User: A methionine at the end of a helix, beside a phenylalanine, marks this site on an SMI1/KNR4 family protein from Cyanophyceae. What suits it?

Target: MIGQWQKLFSQLEVIDPGSEICTREEIFLFEDRNGIVLPSGYKEYSQVFGTGLFGYGMHVYAPTSYLIEYSKETLESFRETLVMFPSEDLQRDERLDSLFQSSLIFGDDSGAHVALWDLRTYGDDENYDIYWVDIDLIDEEYLIGRDFFEFISGFCLSKASYDFLPIDKRPPLEQPQRFESFTQPNSLENFTQLNSL

Starting nanobody: QVQLVESGGGLVQAGASLRLSCAASGSLDGVRIVVSGWYRQAPGKQRELVAAIRYADDETNYADSVKGRFTISRDRAKNMVYLQMNSLKPEDTAVYYCNFRYVYDHVSRSSWGQGTQVTVSS

The predicted pose of the binder on its target:
């Protein structure tokens, strides 16, 4: 399992090779502190890649306190938007609100969509459903898979087809085979201060 | 941090009009506003949504009690949002708050103003 991540890493153009990888102990402490079971593929990913940018702009974040704060704040804003712009389909609105209460965001495409796990869907494959959600409209949750290696290789690096998605939700057909690592701040309140120093 | 300042409140008689303005201040570099809204809170009552505008498609939403009388609008260049309030009633008396939901460096956040008082006398 971890070997396939190491192989993928060796096949990419890696920029600013990171110190933002996690140890097994850090991942365990994250899970214990937050009461979350992480997908096994993501735990292995986090020991090899960490926080970074794939292709043209697919951010993926390591399991840190920053991820929890980012996810919580963003999902709360989505739930507020459902209240501000209710649809004629109350069942859809309730479905989305319920999803956002039980999810963890782990990535985004630089401000247009987020990728999240539906934490209600843990299965024998040690994965969750992965949904793709438009930040601006919050119109629907789009199921894009469950397997984290397939998400990285297929969705983030264009090694699979996503023709089942609406055309404006699809990842680019071709992407640079690259990973650019970077350091995340410890919290949202420190985010701007670290970047300005 | 985006800071919001409301203006345009005051004391008016029933049937009059007011226009509230909300200005965003502070650094707006890298900020993308997604939704703006107006809320109000009368003494002893819960804060309620009055009007909202979604920037992606300019879709608006209004509380039933203000439909046809109030209009939300925005100025893209100035990062301003407005609430035109016509045919004001004593029941519209409240503190009015603006809210911006925005994305900065991929994170979706919101900011609230401190409020402006609107008082409608009969």
């Amino acid at each position: 399992m971890i070997g396939q991540w190491q192989k993928l890493f060796s096949q990419l153009e890696v920029i600013d090779p990171g110190s933002e990888i996690c140890t097994r102990e850090e991942i365990f402490l994250f899970e214990d502190r937050n009461g979350i079971v992480l997908p096994s593929g993501y735990k292995e990913y986090s020991q090899v890649f960490g926080t970074g940018l794939f292709g043209y702009g697919m951010h993926v974040y390591a399991p840190t306190s920053y991820l929890i704060e980012y996810s919580k704040e963003t999902l709360e804003s989505f739930r507020e938007t459902l209240v501000m712009f209710p649809s004629e389909d109350l069942q859809r609105d309730e479905r989305l609100d319920s999803l956002f209460q039980s999810s963890l965001i782990f990535g985004d495409d630089s401000g247009a969509h987020v990728a999240l796990w539906d934490l209600r869907t843990y299965g024998d494959d040690e994965n969750y459903d992965i949904y793709w959600v438009d930040i601006d409209l919050i119109d629907e949750e789009y199921l894009i898979g469950r397997d984290f290696f397939e998400f990285i290789s297929g969705f983030c690096l264009s090694k699979a087809s996503y023709d089942f998605l609406p055309i404006d939700k699809r990842p680019p057909l071709e992407q640079p085979q690259r990973f650019e690592s970077f350091t995340q701040p410890n919290s949202l309140e420190n985010f701007t201060q670290l970047n300005s120093l | 941090q985006v800071q919001l300042v409301e203006s345009g409140g005051g004391l008016v008689q029933a049937g009059a009009s007011l226009r509230l303005s909300c200005a965003a201040s502070g650094s707006l570099d890298g900020v993308r506003i997604v939704v703006s809204g107006w809320y109000r809170q009368a003494p002893g009552k819960q804060r309620e949504l009055v009007a909202a505008i979604r920037y992606a498609d300019d879709e608006t939403n209004y509380a039933d009690s203000v439909k046809g009388r109030f209009t939300i609008s925005r100025d893209r260049a100035k990062n301003m949002v407005y609430l035109q309030m016509n045919s004001l009633k004593p029941e519209d008396t409240a503190v009015y708050y603006c809210n911006f939901r925005y994305v900065y460096d991929h994170v979706s956040r919101s900011s609230w103003g401190q409020g402006t008082q609107v008082t409608v006398s009969s």

Expert: Every structure and outcome here is computed, with no affinity measured. Each variant is compared with the baseline, the best design so far. Substituted positions are the binder's, and the residues they touch are the target's.

User: Does the binder attach better with G to H at position 37, E to D at 59 and N to P at 99?

Expert: G37 and N99 graze target M84, and E59 grazes F85. No, predicted attachment is far worse, with no reliable pose. Histidine may crowd the interface, or proline distort the backbone.

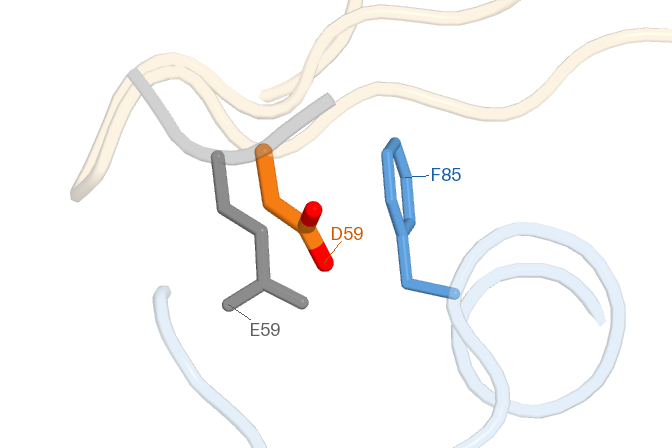
E to D at position 59 near target F85, with the old side chain gray, the new orange and the target blue. The close-ups each come from a single predicted structure, whose polar contacts are dashed; the text follows the consensus of the predictions, so the two can differ.

User: Would A to W at position 52, I to M at 53 and S to A at 108 beat the baseline?

Expert: In CDR2, A52 rests on M84 and F85, and I53 brushes F85. In CDR3, S108 meets T74 and hydrogen-bonds to S77. This variant is predicted to fall far short. No convincing pose emerges, perhaps because tryptophan cannot fit.

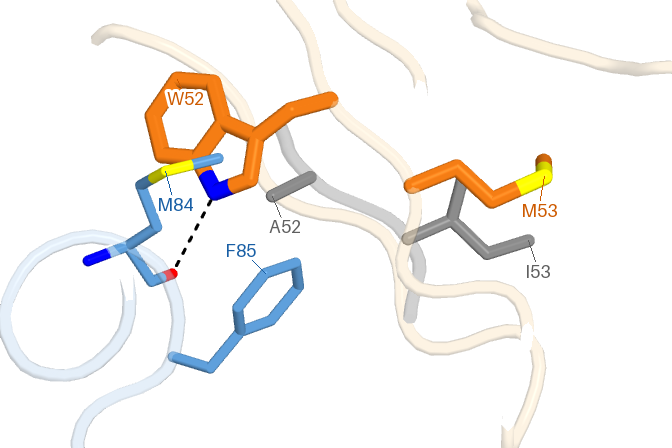
A to W at position 52 and I to M at 53, near target M84 and F85.

User: What is expected from V to T at position 34, R to L at 101 and R to Y at 109?

Expert: V34 touches D136, R101 meets S77 and hydrogen-bonds to T81 and I135's backbone, and R109 salt-bridges E73. Predicted binding improves greatly, making this the baseline. L101 lies against E80, T81 and M84, Y109 against E73 and F191, while T34 only grazes D136. Added nonpolar packing plausibly helps.

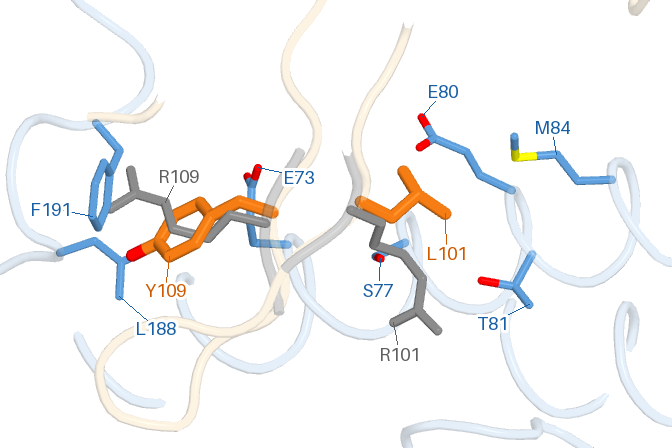
R to L at position 101 and R to Y at 109, near target E73, T81, M84 and F191.

User: Would reverting L to R at position 101 outcompete the baseline?

Expert: L101 covers E80, T81 and M84. No, the reversal is predicted to lose heavily. Arginine salt-bridges E80, but the pose shifts and binder V35 and A52 leave M84. Compact, nonpolar leucine apparently seats this helix better.

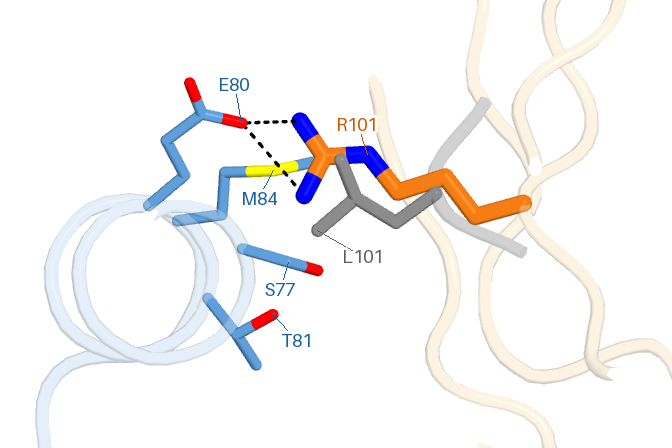
L to R at position 101, near target E80, T81 and M84.

User: Any binding penalty from A to I at position 56?

Expert: This CDR2 alanine touches L137. None; it is a predicted bonus, and joins the baseline. Isoleucine rests against D136 instead, perhaps covering that loop more fully.

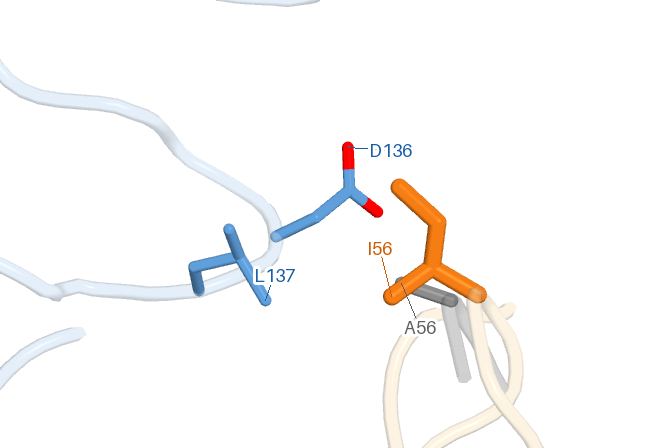
A to I at position 56, near target D136 and L137.

User: Is attachment better with R to L at position 54, Y to D at 109 and S to G at 110?

Expert: R54 contacts F85 and L137, Y109 contacts E73 and F191, and binder S110 grazes E73. No, it is predicted to be far worse. L54 keeps only F85, G110 has no lasting contact, and D109 sits near E73, where like charges probably repel.

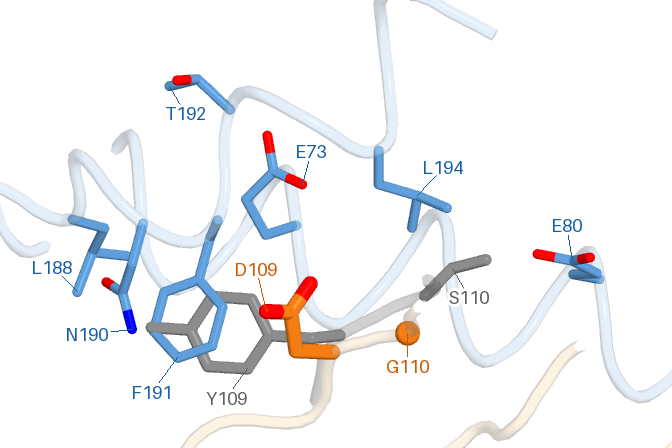
Y to D at position 109 and S to G at 110, near target E73 and F191.

User: Would S to V at position 36 beat the baseline?

Expert: This CDR1 serine hardly reaches M84. Probably not; they are predicted to be even, so serine stays. Valine is similarly peripheral, although binder N99 now meets M84.

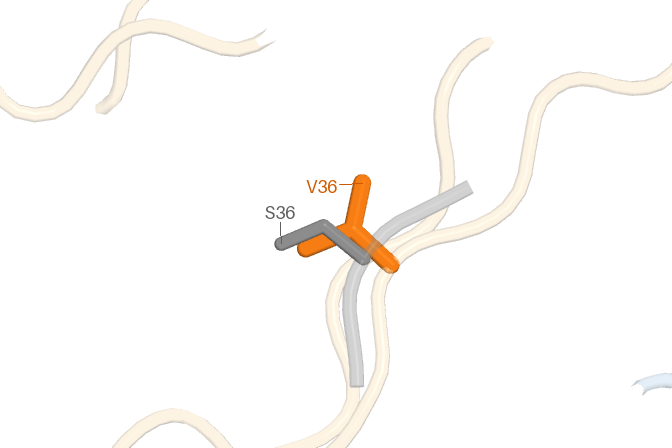
S to V at position 36, with no target residue close enough to draw.

User: What is expected from T to K at position 34, T to I at 60 and H to R at 106?

Expert: T34 skims D136 and T60 skims F85. H106 contacts target H59, D108 and S110, hydrogen-bonding to D108. Predicted binding is about unchanged, so the baseline stands. K34 hydrogen-bonds to I135's backbone, I60 stays marginal, and R106 bonds to target Y61 instead of D108, possibly an even trade.

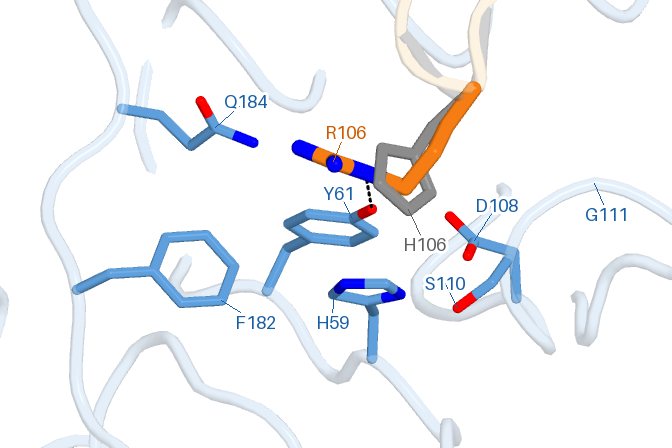
H to R at position 106, near target H59, Y61 and D108.

User: Would I to P at position 56, T to I at 60 and V to T at 103 outcompete the baseline?

Expert: I56 leans on D136, while T60 brushes F85 and V103 brushes I135. No, the model has it losing badly. P56 loses steady contact and binder R54 leaves L137, suggesting that proline reshapes CDR2.

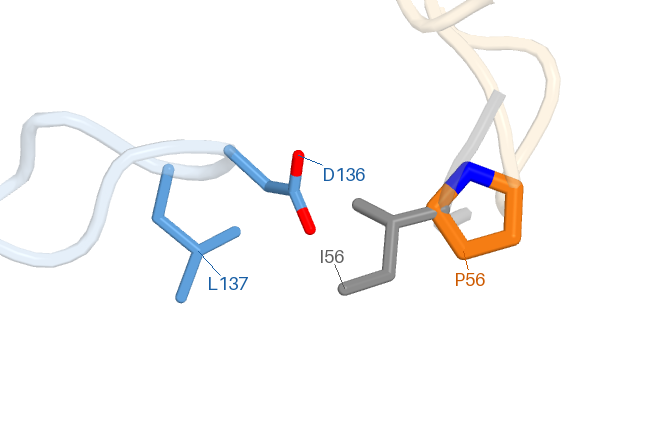
I to P at position 56, near target D136 and L137.

User: Any penalty from V to N at position 35, L to R at 101 and H to E at 106?

Expert: V35 touches M84 and F85, L101 the helix bearing M84, and H106 the D108 patch. Yes, a penalty is predicted. N35 keeps its partners and R101 again pairs with E80. Losing leucine likely hurts, as may placing E106 beside negatively charged target D108.

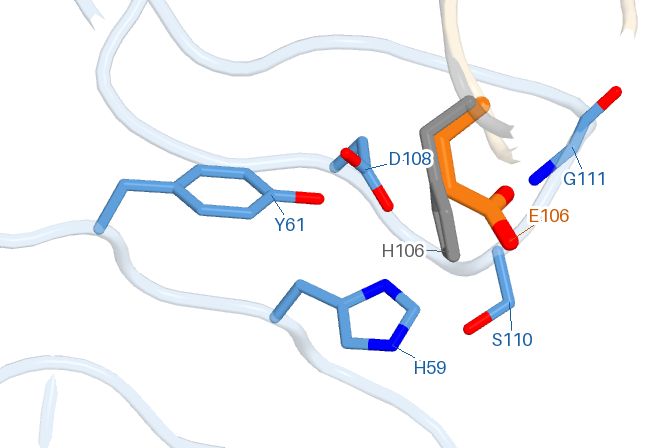
H to E at position 106, near target D108 and G111.

User: Does S to Q at position 108 improve attachment?

Expert: S108 sits against T74, with a backbone hydrogen bond. No, predicted attachment is far weaker. Glutamine adds S77, F78 and I135, but binder H106 loses D108 and Y109 loses E73. The longer side chain seems to displace its CDR3 neighbours.

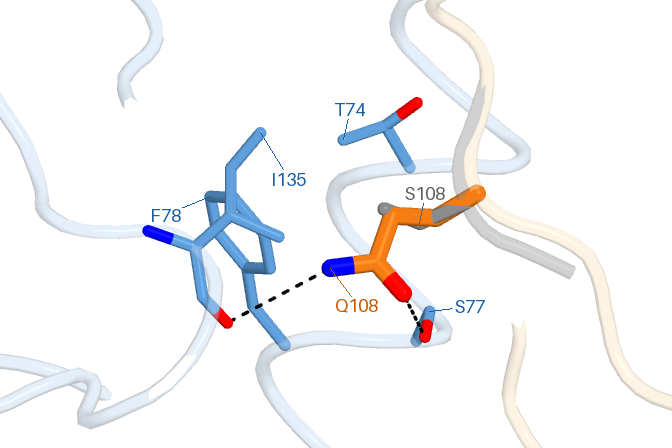
S to Q at position 108, near target T74, S77, F78 and I135.

User: Would H to R at position 106, S to T at 108 and Y to R at 109 beat the baseline?

Expert: H106 bonds to target D108, binder S108 meets T74, and Y109 touches E73 and F191. Probably not; it is predicted to fall short. R106 bonds to Y61, T108 adds S77, and R109 salt-bridges E73 but leaves F191. Lost aromatic packing may be the cost.

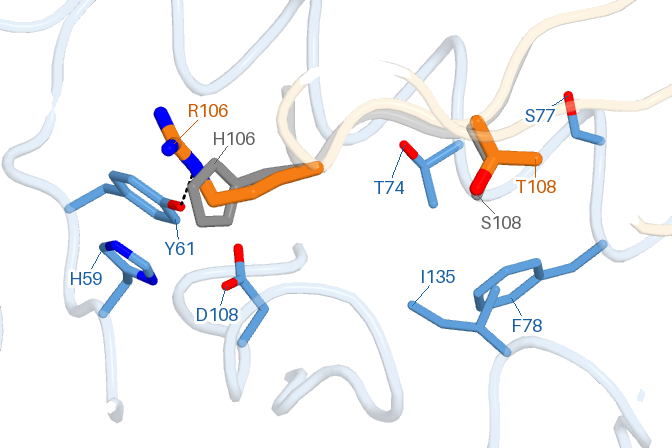
H to R at position 106 and S to T at 108, near target Y61, T74 and S77.

User: What is expected from V to A at position 35, S to V at 36 and H to R at 106?

Expert: V35 contacts M84 and F85, S36 skims M84, and H106 bonds to D108. Predicted binding improves, and all three enter the baseline. A35 keeps F85, binder N99 gains M84, and R106 hydrogen-bonds to Y61 and Q184. Arginine's reach may help, but it has appeared before without a gain, so credit remains uncertain.

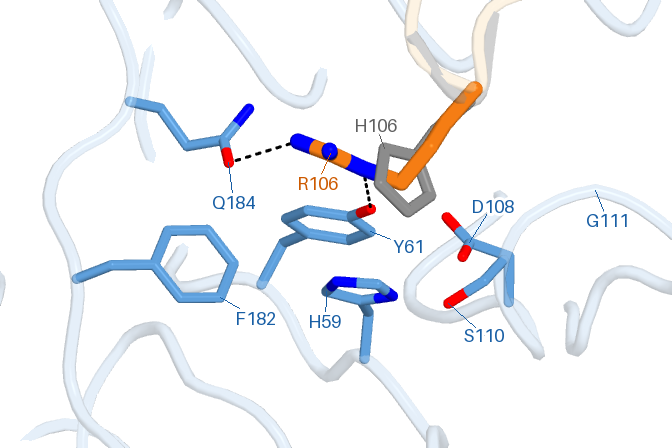
H to R at position 106, near target Y61, D108 and Q184.

User: Would A to G at position 52, R to K at 54 and N to D at 61 outcompete the baseline?

Expert: All three touch F85. A52 also meets M84, R54 meets L137, and N61 hydrogen-bonds to M84's backbone. No, it is expected to lose. K54 bonds to L137's backbone, but G52 and D61 make only glancing contact, probably loosening the hold on M84 and F85.

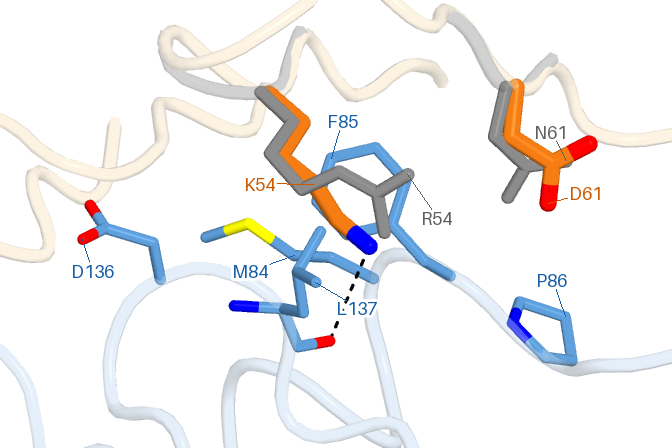
R to K at position 54 and N to D at 61, near target M84, F85 and L137.

User: Any penalty from N to V at position 61, Y to L at 104 and S to D at 110?

Expert: N61 bonds to M84, Y104 rests on F191, and binder S110 brushes E73. Yes, a large predicted penalty. The pose moves, V61 lacks the hydrogen bond, L104 leaves F191, and D110 finds no steady partner. Either lost anchor could matter.

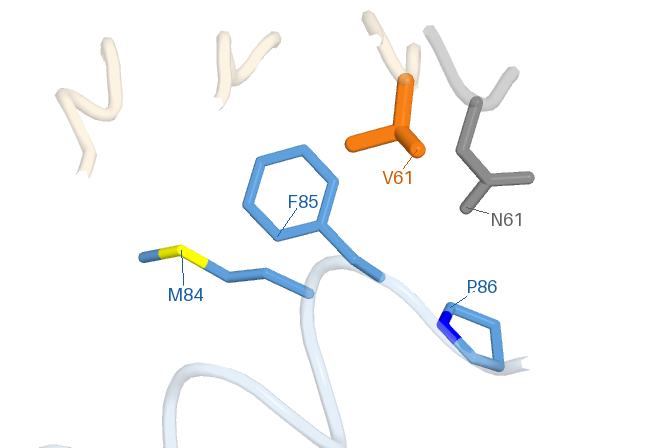
N to V at position 61, near target M84, F85 and P86.

User: Is attachment better with T to S at position 60, Y to Q at 102 and Y to N at 109?

Expert: T60 grazes F85, both tyrosines touch F191, and Y109 also meets E73, S77 and L188. No, predicted attachment is far poorer. The binder shifts, Q102 makes a backbone hydrogen bond to S77, and N109 has no stable contact. Smaller amides probably cannot replace the rings.

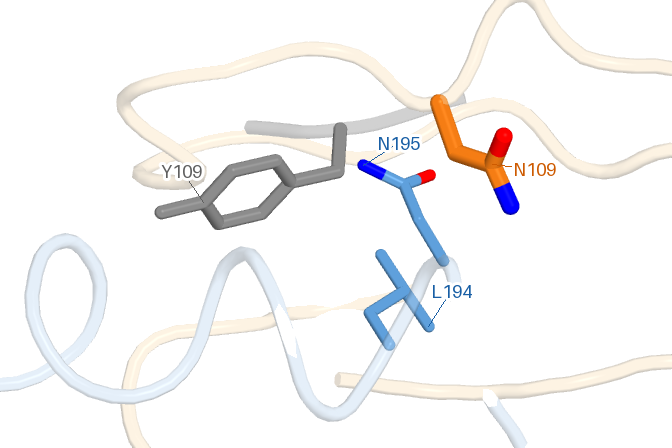
Y to N at position 109, with the old binder overlaid on the new pose, near target L194 and N195.

User: Which design comes out best?

Expert: The baseline carrying T34, A35, V36, I56, L101, R106 and Y109. It is predicted to bind far better than the start, with a confidently modelled interface.

Sequence: QVQLVESGGGLVQAGASLRLSCAASGSLDGVRITAVGWYRQAPGKQRELVAAIRYIDDETNYADSVKGRFTISRDRAKNMVYLQMNSLKPEDTAVYYCNFLYVYDRVSYSSWGQGTQVTVSS

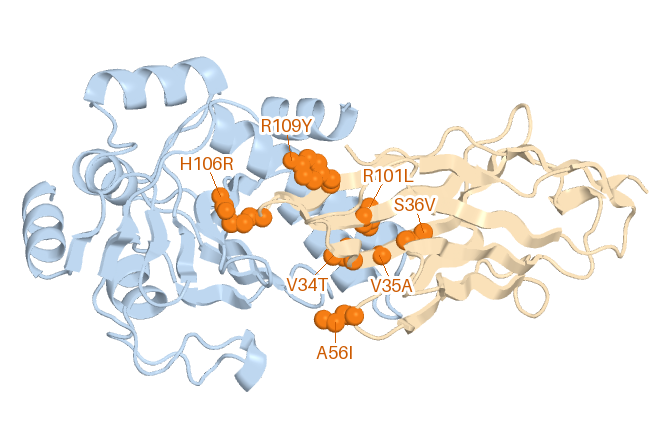
The final complex, with the target pale blue, the binder pale orange and substituted side chains as orange spheres.

User: What does this target want from a binder?

Expert: Around target M84 and F85, the predictions favor leucine at binder position 101, alanine at 52 and a hydrogen-bonding asparagine at 61. Binder R32, R54 and I56 cover target D136 and L137. In CDR3, they favor tyrosines at 102, 104 and 109 against target F191, a small serine at 108, and arginine or histidine at 106. Single substitutions support the choices at 56, 101 and 108; the rest are inferred from contacts or grouped changes.

They disfavor acidic side chains facing target E73 or D108, bulk at binder positions 52 or 108, proline at 56 or 99, and trading nonpolar packing for a salt bridge.